# Editing a nanobody against a Streptomyces immunity protein

The target is immunity protein 50 of a polymorphic toxin system from Streptomyces, or possibly one domain of it: MELINLSDEEQGVVVRILRGGKFGEQPEYDFLEAEIIVSSHFAQGRLDLSISGYDLEVWRALLVSLSSGRSVTWLESGRSPRLIVNPEGDSGCAEISVYDAPVSQIEVTVPVSIDANWISRHRSKLDAIEREFPLI

The starting binder is a nanobody of 119 residues: QVQLVESGGGLVQAGGSLRLSCAASGYTLKHRPVGWYRQAPGKERELVAGISGGGDKTYYADSVKGRFTISRDNAKNTVYLQMNSLKPEDTAVYYCAAGAYYASEGNYWGQGTQVTVSS

Folding the sequences together gives this model.
């Protein structure tokens, strides 16, 4: 299931949920295993990721900030990949950066075209993930 | 370098109490799920208690419900396991575990702390 899809016809960044994980035998999940995929005609990359319920709450709040045109950074824990989303005002474009720190320290920035409904689509994706993967 | 260190184990009589600590360095616990596990000799490791990364929700194995309490102190970057009404069956090495942000790294584990409950 896609949590994030910031792509156009040329290139993009996708965050996909692969499965839920549990420490024990309780019905709810403790975390989600995911991947970040960067795709373009020139380059492709993949990072694995473990997402907590807190990380999803932060993403929901960041969607509000993005709707007001502010740049956001998701996953600022110091030992995690980071996703940076920078809307370029009303230009119909955004820059999406993926930073693999502290491991490789490589940063990839992908410009993408966005439409007027992208925030509402991502809120719907987040709602669907929370229904499919109930987190503690 | 990530390090989890358990402490607070020891020998205690049945009915007694202990508080275990799991202190982290090189890793921030406050936004991550953390679990306490135990392993008795000749048995598989089992989850005892867990605490969520968001909202600090907790859950317990049936064998310890009402007796054990997991908690988090974010200022000290530490997770606790308060163990009350201890039984000889609680004798085990106790481990804490926390999930890495890279799913392929799995969990970080401590070295464990021995708890021995005598009758």
């Amino acid at each position: 299931m896609e949590l994030i899809n910031l792509s156009d016809e040329e290139q993009g960044v996708v965050v996909r949920i692969l499965r839920g994980g549990k420490f024990g035998e309780q019905p709810e999940y403790d975390f989600l295993e995911a991947e970040i995929i960067v795709s373009s005609h020139f380059a492709q990359g993949r990072l694995d990721l473990s997402i907590s319920g807190y990380d999803l709450e932060v993403w929901r709040a960041l969607l509000v900030s993005l709707s007001s045109g502010r740049s956001v950074t998701w996953l600022e824990s110091g030992r995690s990949p980071r996703l940076i989303v920078n809307p370029e005002g009303d230009s119909g474009c955004a820059e999406i950066s993926v930073y693999d720190a502290p491991v490789s320290q490589i940063e990839v920035t992908v410009p993408v075209s966005i439409d007027a409904n992208w925030i509402s689509r991502h809120r719907s994706k987040l709602d669907a993930i929370e229904r499919e993967f109930p987190l503690i | 370098q990530v390090q989890l260190v358990e402490s607070g184990g020891g020998l205690v009589q049945a009915g007694g109490s202990l508080r275990l600590s799991c202190a982290a360095s090189g890793y921030t616990l406050k936004h991550r799920p953390v679990g306490w596990y135990r392993q008795a000799p000749g048995k598989e490791r089992e989850l005892v208690a867990g605490i969520s990364g968001g909202g600090d929700k907790t859950y317990y194995a049936d064998s310890v419900k009402g007796r054990f309490t997991i908690s988090r102190d974010n200022a000290k970057n530490t997770v606790y396991l308060q163990m009350n009404s201890l039984k000889p069956e609680d004798t085990a090495v106790y481990y804490c575990a926390a999930g890495a942000y890279y799913a392929s790294e799995g969990n970080y584990w401590g070295q464990g702390t021995q708890v021995t409950v005598s009758s």

The site centres on target strands bearing Asp30, Phe31, Glu33, Asp48 and Ser50. Around them lie helical Tyr54 and Asp55, and loops carrying Phe23, Ser77 to Pro81, and Ile136. The nanobody meets this surface with its three binding loops, CDR1 to CDR3, and framework residues Tyr37 and Leu47. Numbering runs sequentially along each chain, without an antibody scheme.

All structures and binding effects here are computed predictions, not laboratory measurements. Each step edits the baseline, meaning the best design so far.

## The binder's loops around the target's strands

Step 1 is R32L + K57E. Binder Arg32 hydrogen-bonds to target Ser50 and forms a salt bridge with Asp55, while binder Lys57 rests on target Ile136. With these edits, the nanobody is predicted to bind far more loosely. No reliable bound structure emerges. Both edits make the binder more negative against an acidic site, a plausible cost, but their effects cannot be separated.

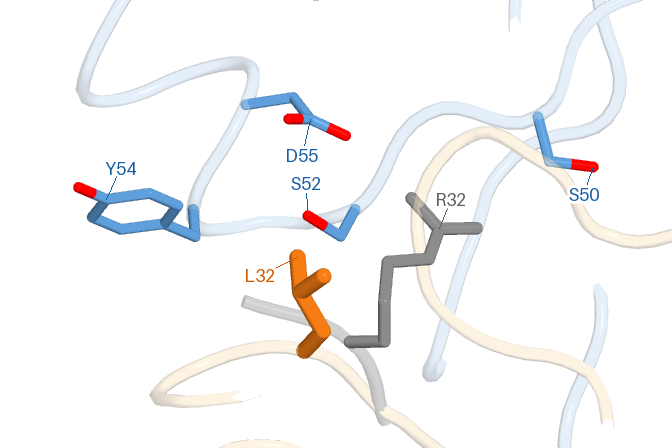
R32L near target Ser50, Ser52, Tyr54 and Asp55, with the old side chain gray, the new one orange and target residues blue. Throughout, dashed lines are the polar contacts of just the one model drawn; the discussion ignores those that don't recur across predictions.

Step 2, R32Q + Y102R, again replaces the binder's link to target Ser50 and Asp55. Binder Tyr102 packs against target Ser80, Pro81 and Val103, and hydrogen-bonds to Asp100 and the Ala101 backbone. Carrying this pair, the binder is expected to bind worse than the baseline. Gln32 only grazes target Ser52. Arg102 forms a salt bridge with target Asp100 but leaves Ser80 and Val103, so the charge pair may not repay the lost contacts.

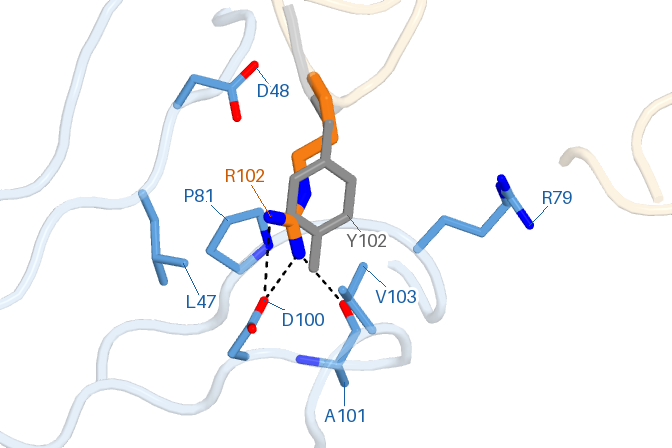
Y102R with target Asp48, Pro81, Asp100 and Val103.

Step 3 is A97G + Y102R, pairing the same tyrosine replacement with an edit to binder Ala97, which brushes target Phe23. Against the target, this form performs worse than the baseline in the prediction. Gly97 makes no lasting contact, while Arg102 bridges to target Asp48 and Asp100. Binder Tyr101 gains contact with target Asp55, but binder Pro33, Tyr37 and Tyr59 each lose an interaction, suggesting a less snug fit.

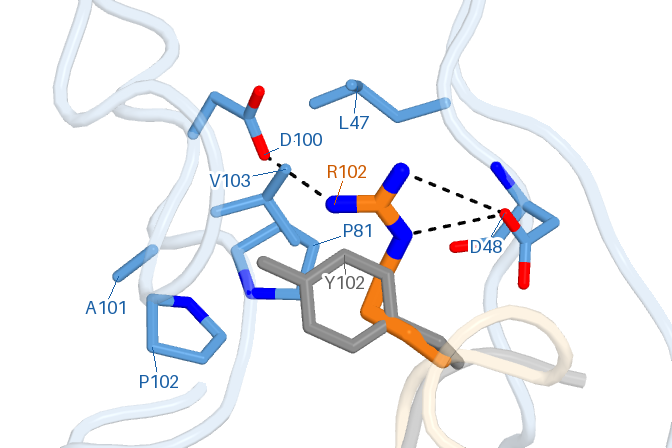
Y102R among target Asp48, Pro81, Asp100 and Ala101.

Step 4, Y59R + Y102D, replaces Tyr102 together with binder Tyr59, which lies against target Gln26, Asp30 and Ile136 and hydrogen-bonds to Asp30. Predicted binding after these edits is greatly reduced, and the binder's placement is uncertain. Two broad aromatic surfaces are gone, and an aspartate at binder position 102 would face target Asp100. Either could contribute.

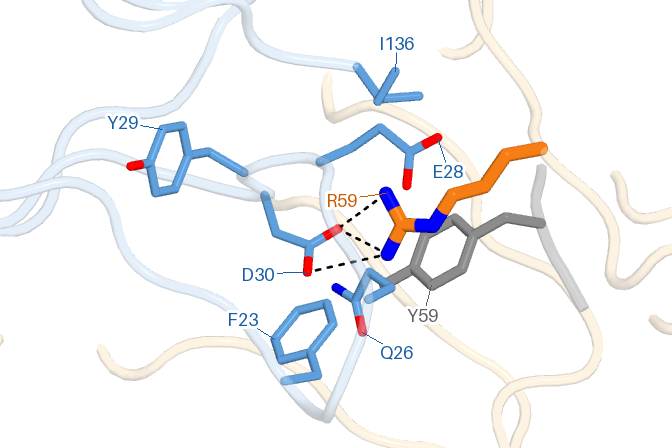
Y59R near target Gln26, Asp30 and Ile136.

## The target's Phe23 patch and the Asp48 side

Step 5 is P33Q + N107K. Binder Pro33 nestles against target Phe23, Asp30 and Phe31, and binder Asn107 just reaches Phe23. Compared with the baseline, the variant is predicted to bind much more weakly. It has no dependable docked position. Proline offers a compact nonpolar ring and restrains the backbone, so its loss is a reasonable suspect, although Lys107 may share the responsibility.

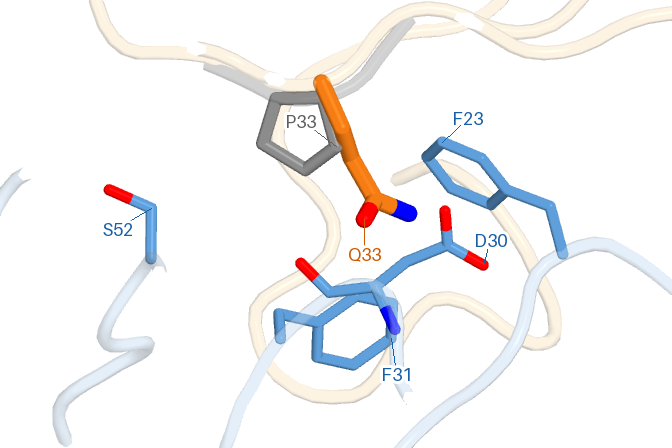
P33Q, overlaid on the baseline pose, near target Phe23, Asp30 and Phe31.

Step 6, R32Q + Y102S, removes binder Arg32 from target Ser50 and Asp55, and the tyrosine ring from target Pro81 and Val103. The edited nanobody is modelled as binding far more loosely, with no trustworthy complex. Only position 102 differs from step 2, so serine serves worse than arginine here, probably because it is too short to supply either packing or a bond to target Asp100.

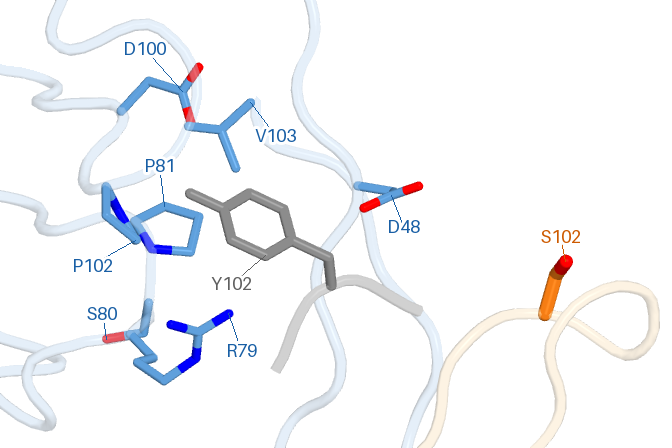
Y102S, overlaid on the baseline pose, near target Ser80, Pro81, Asp100 and Val103.

Step 7, R32S + Y102R, alters the same two binder residues, the partners of target Asp55 and Asp100. Carrying these edits, the binder is predicted to bind much worse than the baseline. Its orientation is unresolved. This time only position 32 differs from step 2, so glutamine is preferred to serine in this setting, perhaps for its greater reach.

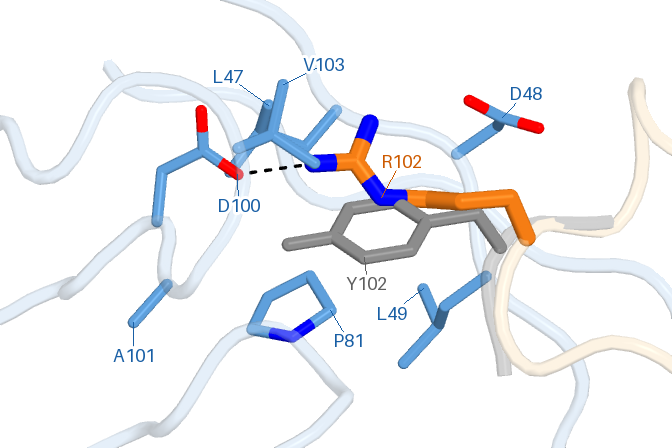
Y102R beside target Asp48, Leu49, Pro81 and Asp100.

Step 8 is S104G + E105S. Binder Ser104 hydrogen-bonds to target Asp48 through both backbone and side chain, whereas binder Glu105 has no steady partner. This form is expected to perform far worse than the baseline, and no convincing complex results. Glycine removes the hydroxyl and adds flexibility, which may release CDR3 from target Asp48, though the second edit could also matter.

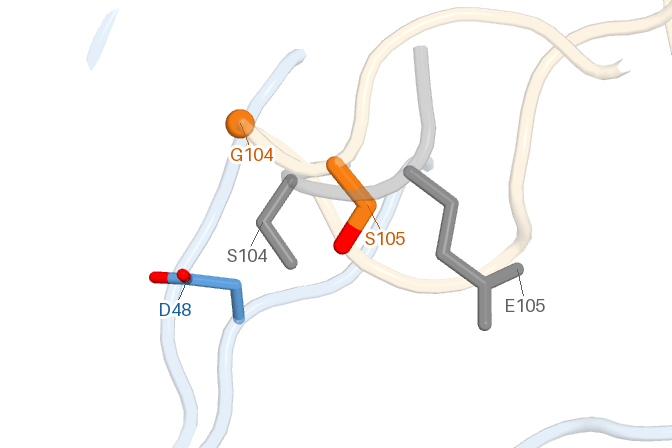
S104G + E105S near target Asp48.

## The target's Phe31 and Glu33 surface

Step 9 is R32Q + G99R. Binder Arg32 holds target Ser50 and Asp55, while binder Gly99 makes only glancing contact with Phe23. Predicted binding is greatly improved, and both edits enter the baseline.

Arg99 packs on target Phe31, forms a salt bridge with Glu33 and hydrogen-bonds to Ser50. Gln32 has no steady contact, binder His31 loses its backbone bond to target Ser52, and binder Pro33 leaves Phe31. Neither edit is tested alone, but the contacts point toward Arg99: its hydrocarbon stem suits an aromatic neighbour, and its charged tip suits a carboxylate. Binder Arg32 is evidently dispensable in this combination.

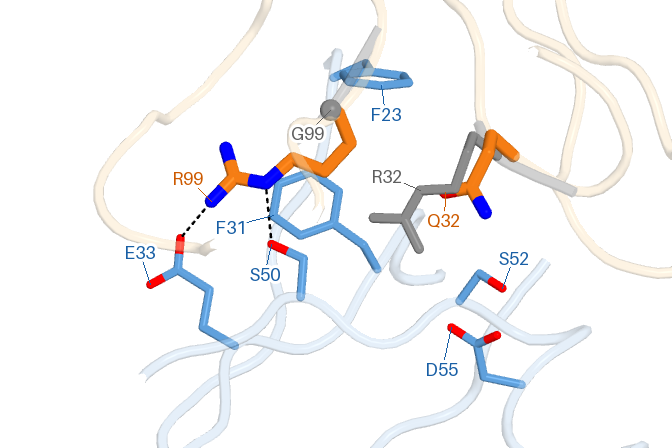
R32Q + G99R with target Phe31, Glu33, Ser50 and Asp55.

Step 10 is Y102R + N107F. Binder Tyr102 still lies on target Ser80, Pro81 and Val103, and binder Asn107 skims Phe23. Relative to the new baseline, the variant is predicted to bind more weakly. Phe107 packs on target Phe23 and Phe31, and Arg102 bridges to Asp48 and Asp100, but binder Ala103 loses its packing on Asp48. Every design with Arg102 falls short, suggesting that the tyrosine's fit is worth more than added salt bridges.

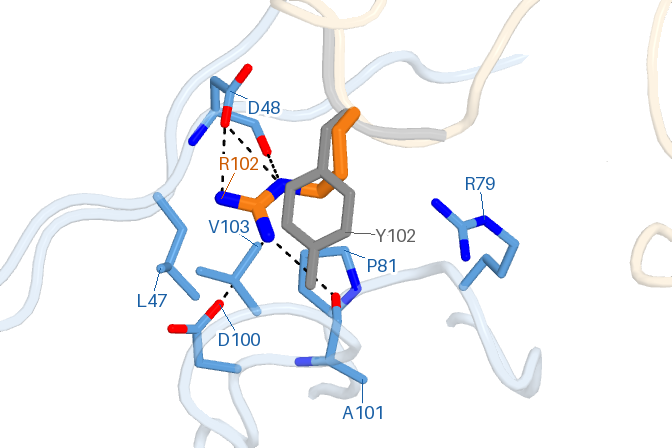
Y102R near target Asp48, Arg79, Pro81 and Asp100.

Step 11 is P33K + V34H. Binder Pro33 now contacts target Phe23 and Asp30, and binder Val34 lightly touches Phe23. With this pair, the nanobody is computed to bind far more loosely. Lys33 keeps both neighbours and adds a salt bridge to target Asp30, while His34 has no stable contact. However, binder Tyr59 loses its packing on target Gln26 and Asp30, and binder Asp56 approaches the like-charged target Glu57. The edits may reshape CDR1 and shift the adjoining loop.

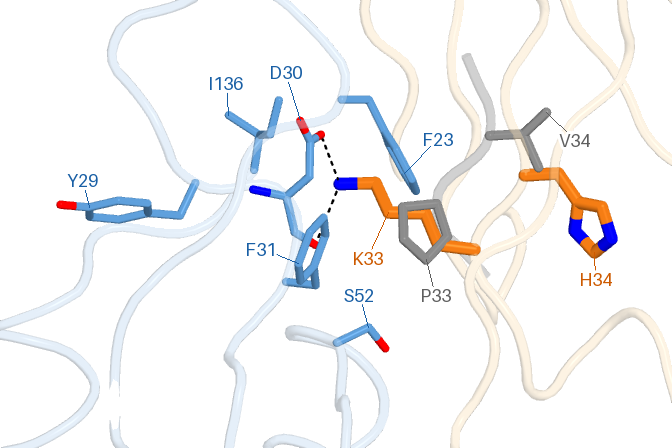
P33K + V34H near target Phe23, Asp30 and Phe31.

## The target's helical edge and Arg79 loop

Step 12 is H31R + Y101D. Binder His31 packs on target Tyr54. Binder Tyr101 pairs its backbone with target Ser50 and lies against Ser77, Arg79 and Ser80. Carrying these edits, the binder is predicted to bind better than the baseline, and both are carried forward.

Arg31 keeps contact with target Tyr54, forms a salt bridge with Asp55, and hydrogen-bonds to Ser80 and the backbones of Ser50 and Leu75. Asp101 preserves the backbone pairing and hydrogen-bonds to target Ser77, while binder Gln32 now bonds to the target Ser50 backbone. The smaller aspartate may make room for the arginine and suit nearby target Arg79, but the gain belongs to the pair.

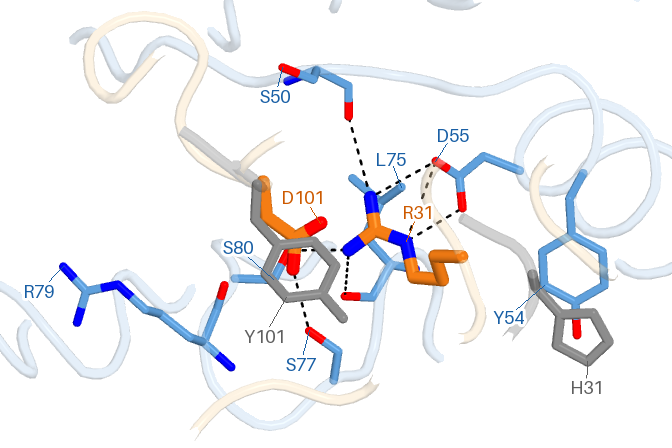
H31R + Y101D with target Ser50, Tyr54, Asp55, Leu75, Ser77 and Arg79.

Step 13 is G54Y + E105Q. Binder Gly54 grazes target Tyr54, and in this baseline binder Glu105 forms a salt bridge with target Arg79. The edited form performs worse in the prediction. The new tyrosine packs on its target counterpart, but Gln105 has no steady partner, and binder Arg31 loses contact with target Tyr54 and the Leu75 backbone. The added ring may compete with Arg31, while the neutral glutamine forfeits a charge pair.

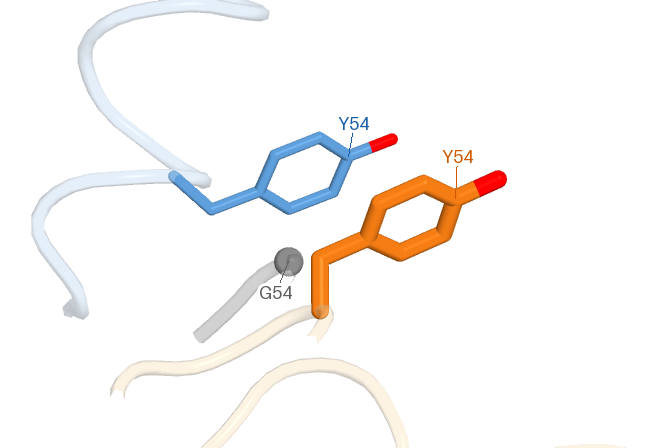
G54Y beside target Tyr54.

## The base of the binder's CDR3

Step 14 is V34L + R99T. Binder Val34 brushes target Phe23, and binder Arg99 engages Phe31, Glu33 and Ser50. Predicted binding after these edits is reduced. Leu34 remains marginal, and Thr99 retains only the packing on target Phe31. Its short, uncharged side chain makes neither polar contact, which likely contributes to the decline.

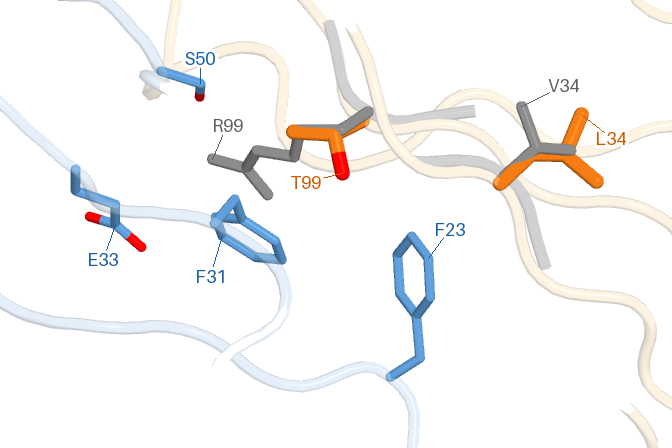
V34L + R99T with target Phe23, Phe31, Glu33 and Ser50.

Step 15 is S52K + R99V. Binder Ser52 is in faint contact with target Ile136, and binder Arg99 again starts from its links to Phe31, Glu33 and Ser50. Set against the baseline, the variant is predicted to bind much more weakly. Lys52 bridges to target Glu57 and hydrogen-bonds to the Ile136 backbone, while Val99 packs on Phe23 and Phe31 without polar bonds. Nonpolar packing at position 99 seems insufficient, though Lys52 may carry its own cost.

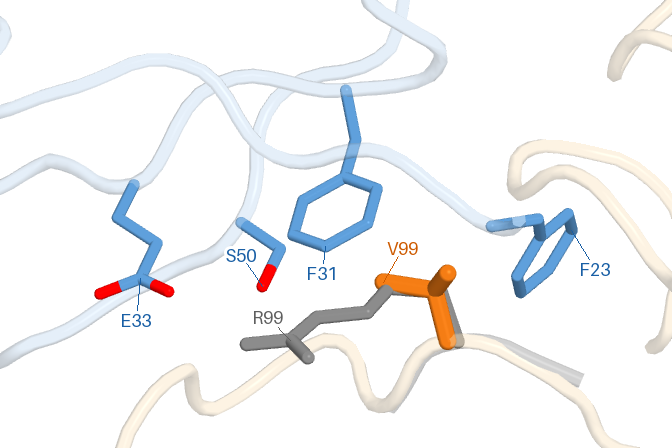
R99V with target Phe23, Phe31, Glu33 and Ser50.

## What the target favors

The best design comes from step 12 and carries H31R + R32Q + G99R + Y101D. Its modelled interface is confident, and it is predicted to bind far better than the start.

Its sequence is: QVQLVESGGGLVQAGGSLRLSCAASGYTLKRQPVGWYRQAPGKERELVAGISGGGDKTYYADSVKGRFTISRDNAKNTVYLQMNSLKPEDTAVYYCAARADYASEGNYWGQGTQVTVSS

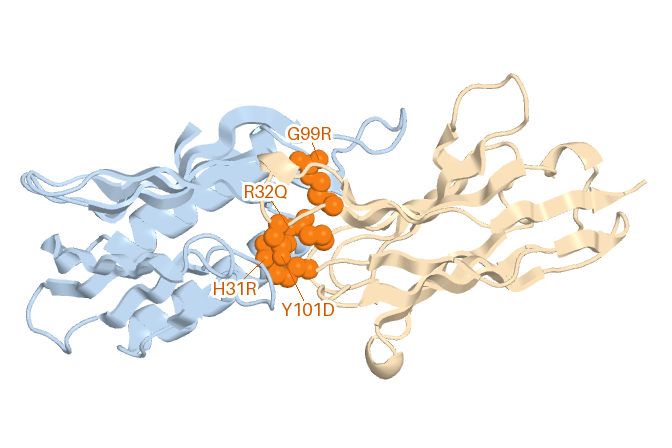
The final complex, with the target pale blue, the binder pale orange and the changed side chains as orange spheres.

The predictions favor long, positive side chains at binder positions 31 and 99, reaching target Asp55 and Glu33 while packing on Tyr54 and Phe31. Binder Gln32 and Asp101 accompany them, both bonding to the target Ser50 backbone. Because the edits come in pairs, individual contributions remain inferences.

The predictions also favor keeping the binder's compact Pro33 against the target phenylalanines, aromatic Tyr59 beside target Asp30, and aromatic Tyr102 against target Pro81 and Val103. Binder Ser104 supplies a small hydrogen-bond donor for target Asp48, and Glu105 a negative partner for target Arg79. Binder Tyr37 and Leu47, never edited, cover target Phe23.

The changes to avoid, on this evidence, are short side chains at binder position 99, replacements of Pro33 or Tyr102, and added bulk that disturbs Arg31. Although the site is acidic, a new salt bridge does not guarantee a predicted gain: positive charge is favored where the surrounding packing and hydrogen bonds largely survive.